The target is a DUF1330 domain-containing protein from Mycobacteriaceae.

Target sequence: MHIVPTPQAAEAMVTAMPPGPFVMLNLYRIREVADYSANPELAPPAPVSGRELFERYAAGMESALAKVGAERVFVADAGGCFIGPPEERWDVIQFVRYPSLEAFIALMSSEQVQADLPHRFAMLEDSRVIPMAERPLA

Starting minibinder sequence: MDRAKRLAEILDLFEYAASGMDPDEMEEVLEGDFPDIEDEIRAIGDPEAEEAFREVRRRVKERLDRAR

Modelled complex:
């Protein structure tokens, strides 16, 4: 399960990131039922599906992204691999363009993202977050 | 100042990461990675960077204490 960066990966990203815009790849595996065991004080009175919680989370993030000049540039529902391990599944794939590393750090440090983290951890079974250098199309 | 800015950015991402760590992982970061960053910040001698470091460490320590 990978839902936060390691210290080593965080340092590597800050050290290696060139100036200017980049795109963040997000792969999400979403729980059937949200799991608030790590934050029981925030648990809803009845179980909520992970997908329902994800849709609320994603809708709330639009304004936070806009505040730092970021935008979601691709979103897709997905599933199992055509080529890959038969058990591997990613439910949502998302690309977010950030104008700079500073914008990304500002988002991660914002009050809105910080307040949303317990809900993000409740809905995600696994994730990948990969910074990418966008290439021009030939 | 690029070095102080880079260390501050690394610290912010460490705090973000700590929000999803278990208590043992948070303790390892507080005892290992944070002292290393503290040494670099002291070498710079910037009082604002030193205060920012202490604030991040305090918040991560509070998170650890709540999780135990």
């Amino acid at each position: 399960m990978h839902i936060v960066p390691t210290p080593q990966a965080a340092e590597a990203m800050v050290t290696a990131m060139p100036p200017g815009p980049f795109v963040m790849l997000n792969l999400y595996r979403i729980r059937e039922v949200a799991d608030y065991s790590a934050n029981p004080e925030l648990a809803p009175p009845a179980p909520v599906s992970g997908r329902e919680l994800f849709e609320r989370y994603a809708a709330g993030m639009e304004s936070a992204l806009a505040k730092v000049g970021a935008e979601r540039v691709f979103v897709a529902d997905a599933g199992g691999c055509f080529i890959g391990p038969p058990e591997e599944r990613w439910d949502v794939i998302q690309f977010v363009r950030y104008p700079s590393l500073e914008a990304f750090i500002a988002l991660m440090s914002s009050e809105q993202v910080q307040a949303d983290l317990p809900h993000r951890f409740a809905m995600l079974e696994d994730s990948r977050v990969i910074p990418m250098a966008e290439r021009p199309l030939a | 100042m690029d070095r102080a800015k880079r260390l501050a950015e690394i610290l912010d991402l460490f705090e973000y990461a700590a929000s999803g760590m278990d208590p043992d992982e948070m303790e390892e970061v507080l005892e290992g990675d944070f002292p290393d960053i503290e040494d670099e910040i002291r070498a710079i001698g910037d009082p604002e960077a030193e205060e920012a470091f202490r604030e991040v460490r305090r918040r991560v320590k509070e998170r650890l204490d709540r999780a135990r």

All structures and effects on binding described here are computed, not measured.

## Trial 1: E9D, L13H, S19A

According to the prediction, the E9D, L13H, S19A variant binds the target far worse than the starting design. In that design's first helix, Glu9 lies against the target's Val14 and Ile105, Leu13 against its Ala10, Ile105 and Met108, and Ser19 against its Phe121. The variant has no reliable docked structure and is dropped. Putting polar histidine into a hydrophobic patch is a plausible cause, but the three mutations cannot be separated.

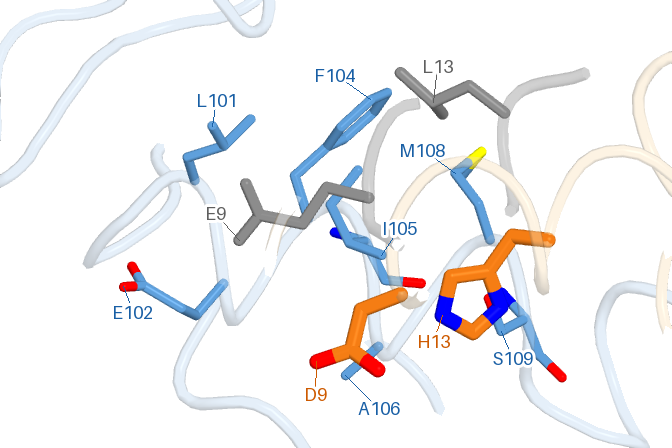
L13H and E9D, laid onto the earlier design's pose near the target's Glu102, Ile105 and Met108, with old side chains gray, new ones orange and target residues blue. Only one of the repeated predictions is pictured each time, with dashes for its possible hydrogen bonds; some don't hold up in repeat predictions, and the text doesn't count them.

## Trial 2: D33F

When binding to the target is computed for the D33F variant, it is much weaker than for the starting design. Asp33, in the binder's second helix, rests on the target's Pro7. Aromatic rings often stack well on proline, yet with phenylalanine the model finds no convincing placement for the binder. The ring may be too bulky here, and Asp33 stays.

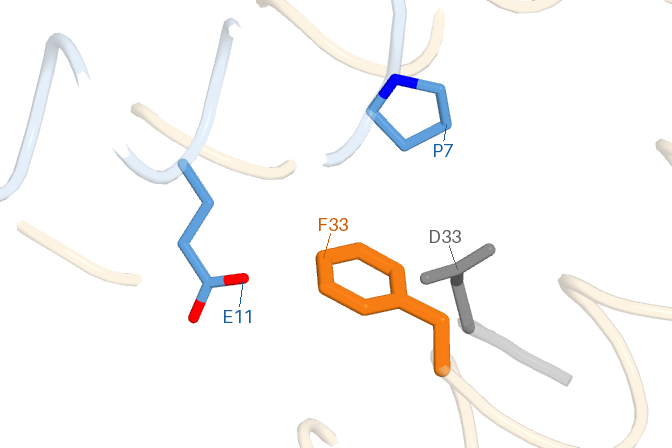
D33F beside the target's Pro7 and Glu11.

## Trial 3: V29W

V29W probably makes binding far looser than in the starting design. The binder's Val29, also in the second helix, only grazes the target's Pro7. With tryptophan, the complex can no longer be modelled with confidence. Any space beside the proline may be too small for a rigid double ring, and the mutation is discarded.

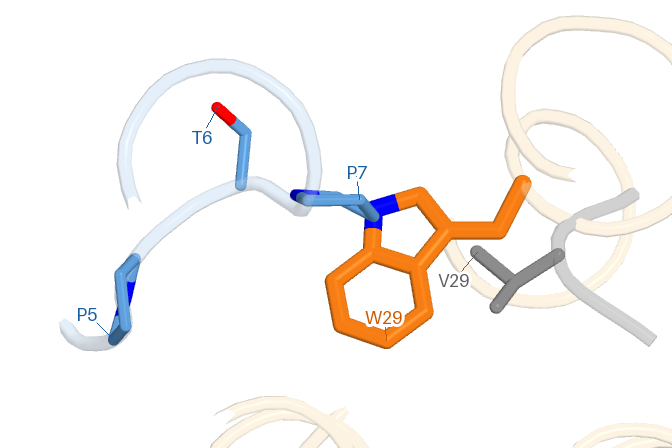
V29W near the target's Pro5, Thr6 and Pro7.

## Trial 4: D36R

D36R is likely to benefit binding relative to the starting design. Asp36, in the binder's second helix, has no lasting contact with the target, whereas the longer, positively charged arginine forms a salt bridge with the target's Glu11. That pairing probably explains the gain, even though the binder's Asp33 now sits near the same negative charge. This variant becomes the best design so far.

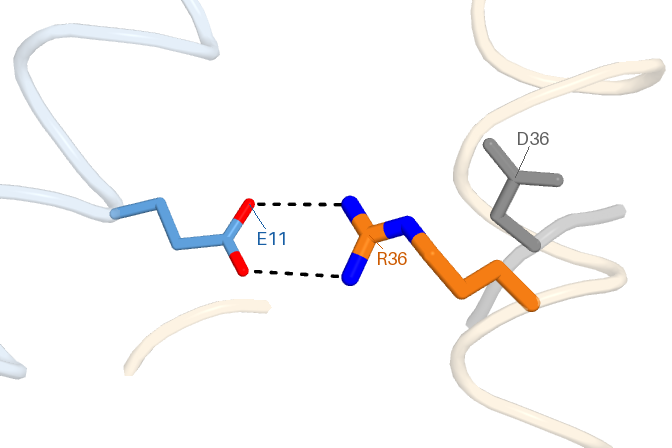
D36R and the target's Glu11.

## Trial 5: R6Q, E9G, D12E

The prediction has the R6Q, E9G, D12E variant binding about as well as the best design so far. In the binder's first helix, Gln6 still touches the target's Val14 but lacks the hydrogen bond that Arg6 makes to its backbone. Gly9 gives up Glu9's packing on the target's Val14 and Leu101 and hardly reaches Ile105, but also removes a negative charge near Glu102. Glu12 keeps Asp12's contact with the target's Ile105 and adds Ser109.

Nearby, the binder's Met1 settles on the target's Leu101 and Glu102, while its Lys5 stops packing on Glu102. Gains and losses may cancel, and none of the mutations is kept.

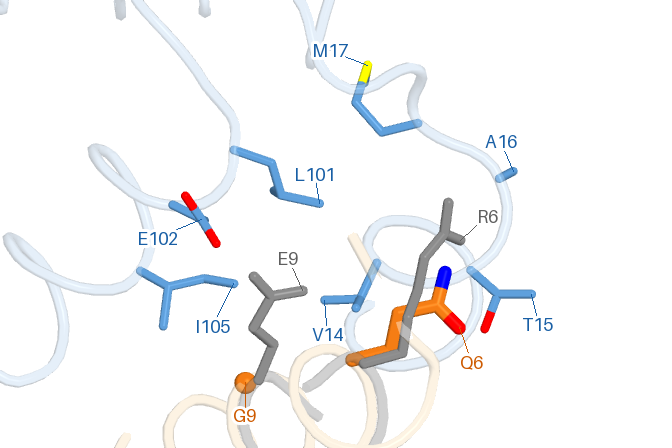
R6Q and E9G near the target's Val14, Leu101, Glu102 and Ile105.

## Trial 6: I10P

The I10P variant is expected to bind much less strongly than the best design so far. The binder's Ile10 sits against the target's Glu11 and Val14, and the proline variant yields no trustworthy complex. Proline lacks the backbone NH needed for helical hydrogen bonding, so it probably distorts the first helix as well as removing packing. Ile10 stays.

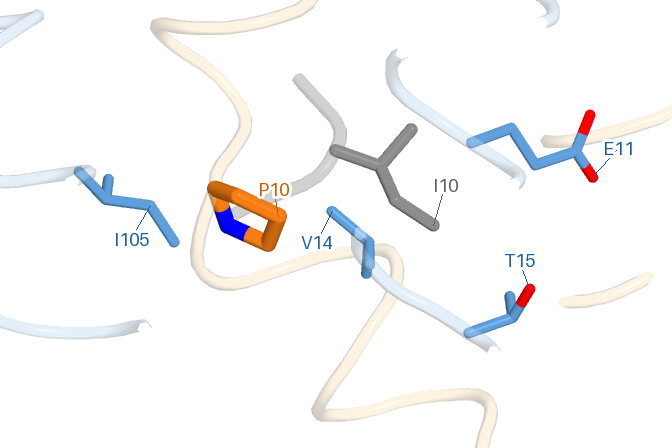
I10P beside the target's Glu11 and Val14.

## Trial 7: R6T, E9Q, L13Q

Together, R6T, E9Q and L13Q probably leave binding far looser than in the best design so far. The binder's Arg6 hydrogen-bonds to the target's Val14 backbone, Glu9 lies on Val14, Leu101 and Ile105, and Leu13 covers Ala10, Ile105 and Met108. The variant cannot be placed reliably and is set aside. As in trial 1, a polar residue replaces Leu13, which suggests a need for hydrophobicity there without isolating it.

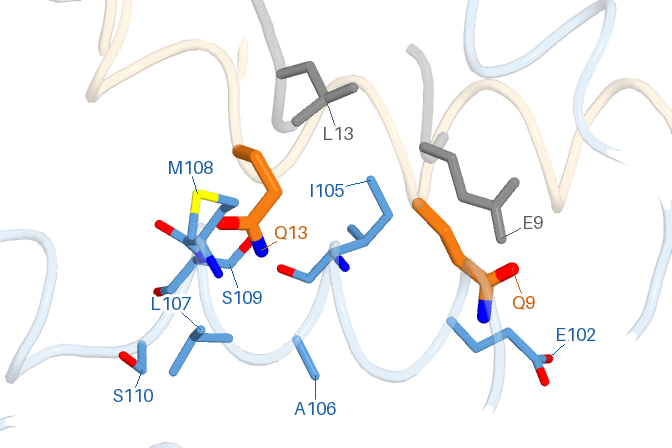
L13Q and E9Q, laid onto the earlier design's pose near the target's Glu102, Ile105 and Met108.

## Trial 8: R6K

R6K is likely detrimental to binding, relative to the best design so far. The binder's Lys6 keeps the positive charge, the packing on the target's Val14 and the hydrogen bond to that residue's backbone. The contacts therefore do not explain the loss. Arg6 is retained.

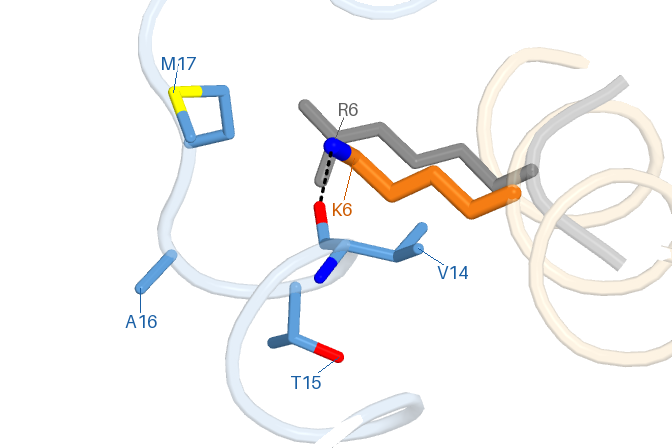
R6K beside the target's Val14, Thr15 and Met17.

## Trial 9: F14R, Y16W, R36K

According to the prediction, the F14R, Y16W, R36K variant binds far worse than the best design so far. In the binder's first helix, Phe14 covers the target's Pro7 and Ala10, and Tyr16 nestles among its Val4, Pro5, Met108, Val113 and Leu117. Arg36 supplies the salt bridge to the target's Glu11. No dependable complex emerges, and the variant is dropped. A charge on a nonpolar surface, a larger ring and a shorter basic side chain could each contribute.

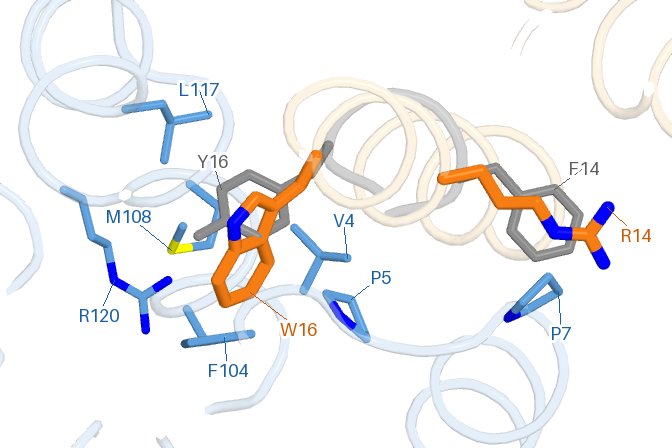
Y16W and F14R near the target's Pro5, Pro7, Met108 and Leu117.

## Trial 10: F14W

For F14W, computed binding is much weaker than for the best design so far. The binder's Phe14 lies on the target's Pro7 and Ala10, and although tryptophan is also aromatic, the variant has no credible bound arrangement. The larger ring may fit poorly among its present neighbours, though there are no new contacts to check this against. The mutation is not kept here.

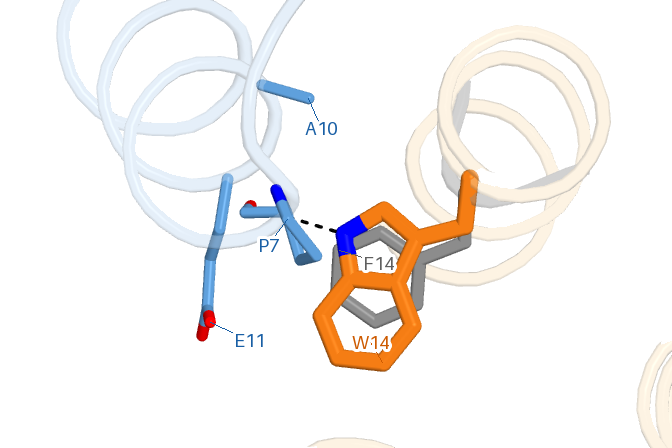
F14W beside the target's Pro7, Ala10 and Glu11.

## Trial 11: Y16F, S19T, G20L

The combination of Y16F, S19T and G20L probably binds far more loosely than the best design so far. The binder's Phe16 holds on to the target's Pro5, Met108 and Leu117 but loses Tyr16's contacts with Val4 and Val113. Thr19, like Ser19, only skims the target. Leu20 packs against the target's Val4, Leu117 and Phe121, where Gly20 makes little contact.

The binder's Leu13 also shifts from the target's Met108 to Phe104. Extra bulk at the end of the first helix may alter how it sits, or the missing tyrosine hydroxyl may matter. Added hydrophobic contact is no guarantee of improvement, and all three mutations are discarded.

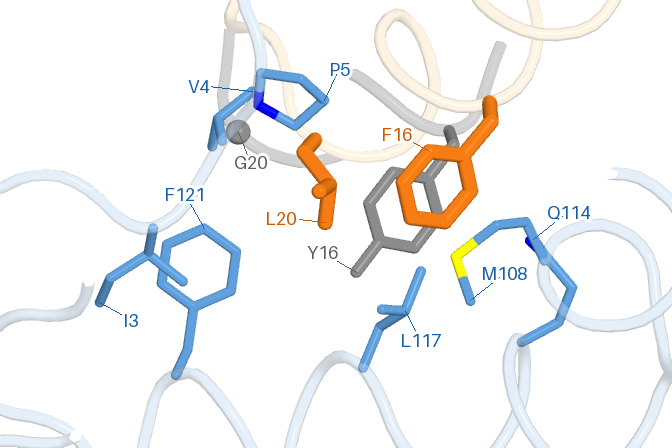
Y16F and G20L among the target's Val4, Pro5, Met108, Leu117 and Phe121.

## Trial 12: E9Q

E9Q is likely to help binding, compared with the best design so far. The binder's Gln9 packs on the target's Val14, Leu101 and Ile105 just as Glu9 does, but no longer holds a negative charge near the target's Glu102. The gain probably comes from relieving repulsion while preserving shape. By comparison, Asp9 in trial 1 keeps the charge and Gly9 in trial 5 sacrifices packing. The result also points to the other mutations as the problem in trial 7. E9Q is carried forward with D36R.

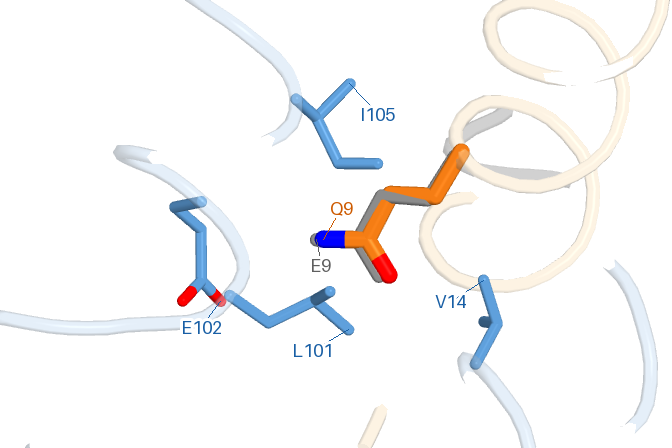
E9Q beside the target's Val14, Leu101, Glu102 and Ile105.

## Trial 13: F14D

The prediction is that the F14D variant binds far worse than the best design so far. The binder's Phe14 now touches the target's Glu11 as well as Pro7 and Ala10. With aspartate, the binder's position becomes uncertain. Losing the ring probably costs nonpolar packing, and the new carboxylate could repel Glu11, so the mutation is rejected.

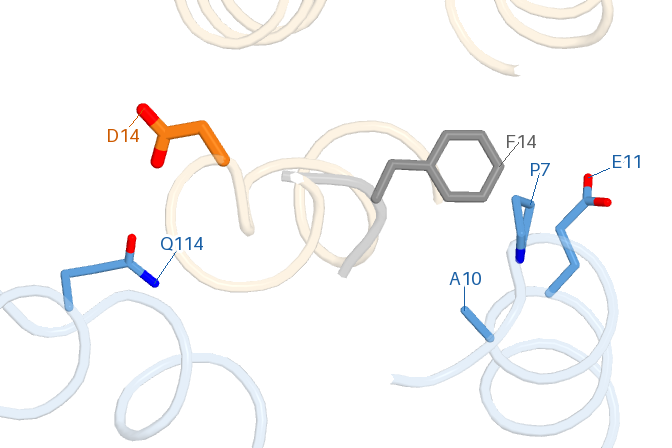
F14D, laid onto the earlier design's pose near the target's Pro7, Ala10 and Glu11.

## Trial 14: A17M

Binding modelled for the A17M variant is much weaker than for the best design so far. The binder's Ala17, in the first helix, sets its methyl group against the target's Pro5. Methionine gives no well-defined complex, which suggests that the surfaces meet too closely for a long side chain. Ala17 remains.

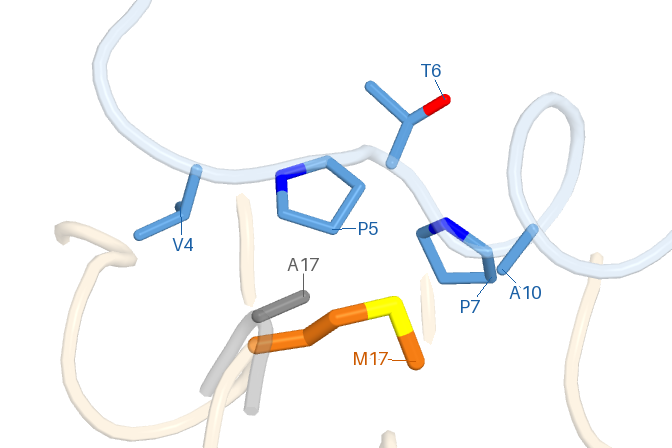
A17M near the target's Val4, Pro5 and Pro7.

## Trial 15: F14W, S19G, V29M

With F14W, S19G and V29M, binding is probably tighter than in the best design so far. The binder's Trp14 loses Phe14's contacts with the target's Ala10 and Glu11, but still packs on Pro7 and adds a hydrogen bond to its backbone, which a phenylalanine ring cannot do. Met29 packs on the same proline, which Val29 only brushes. Gly19 gives up Ser19's contact with the target's Phe121 and just skims Leu117, while the binder's Tyr16 regains contact with Val113.

F14W alone is strongly unfavourable in trial 10, so its effect seems to depend on context, which now includes Gln9 as well as Gly19 and Met29. Flexible methionine may fit beside Pro7 where the tryptophan of trial 3 does not. No single mutation can take the credit, and all three are carried forward.

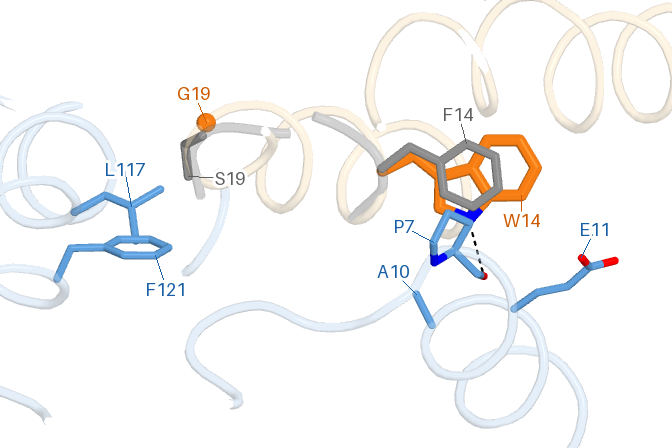
F14W and S19G with the target's Pro7, Ala10, Glu11, Leu117 and Phe121.

## Trial 16: R6K

This time R6K is likely neutral for binding, relative to the best design so far. The binder's Arg6 now hydrogen-bonds to the backbones of the target's Val14 and Met17, whereas Lys6 keeps only the packing on Val14. These bonds appear dispensable here, and the contacts do not explain the difference from trial 8. Arg6 stays.

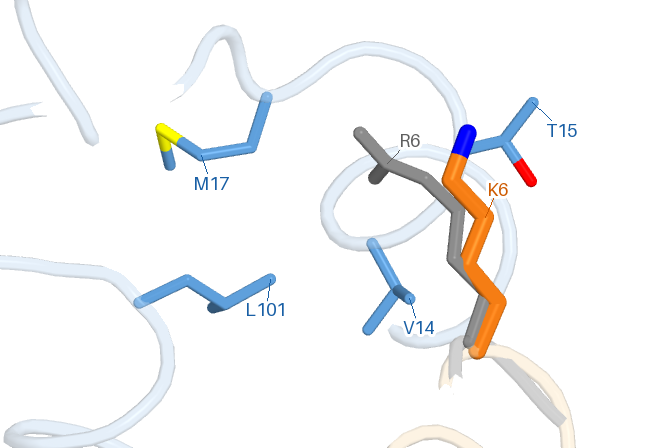
R6K near the target's Val14, Thr15 and Met17.

## Trial 17: A43E

According to the prediction, the A43E variant binds about as well as the best design so far. Neither alanine nor glutamate at this position in the binder's second helix makes steady contact with the target, so the added charge probably has little to act on. The mutation is not adopted.

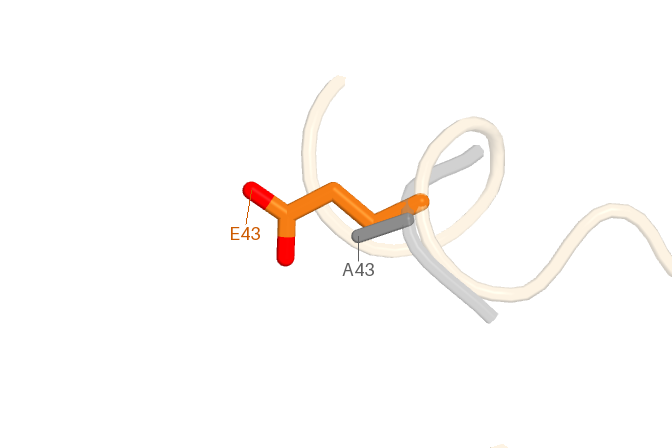
A43E, with no target residue close enough to be drawn.

## What the target wants from a binder

The best design overall comes from trial 15 and carries E9Q, F14W, S19G, V29M and D36R. It is predicted to bind far better than the starting design, with a confidently modelled interface.

Final sequence: MDRAKRLAQILDLWEYAAGGMDPDEMEEMLEGDFPRIEDEIRAIGDPEAEEAFREVRRRVKERLDRAR

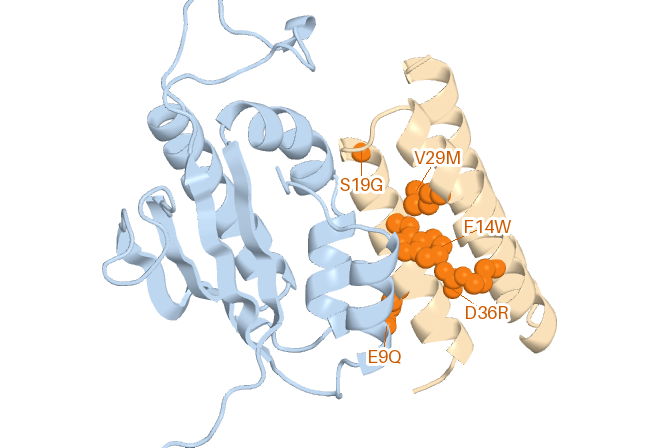
The final complex, with the target pale blue, the binder pale orange and the side chains that differ from the start shown as orange spheres.

The predictions favor an intact first helix that presents hydrophobic side chains: Ile10 against the target's Val14, Leu13 against its Ala10, Ile105 and Met108, and Tyr16 against its Pro5, Met108, Val113 and Leu117. Binder position 17 seems to need a small residue facing the target's Pro5. The target's Pro7 is surrounded by the binder's Trp14, Met21, Met29 and Asp33, with Trp14 supported only in the company of Gln9, Gly19 and Met29.

Around this core, the predictions favor positive or neutral partners for the target's glutamates. The binder's Arg36 pairs with the target's Glu11, Lys5 pairs with Glu102, and Gln9 packs nearby without repelling it. The binder's Glu40 remains close to Glu11, a like-charge pairing that is untested. At binder position 6, arginine reaches the target's backbone, and lysine is predicted to be no better.

The changes to avoid, by these predictions, are proline at binder position 10, aspartate at 14, a long side chain at 17, and bulky aromatic rings at 29 or 33. Polar residues at 13 and added bulk at 19 and 20 also look unfavourable, although that evidence comes only from combined mutations.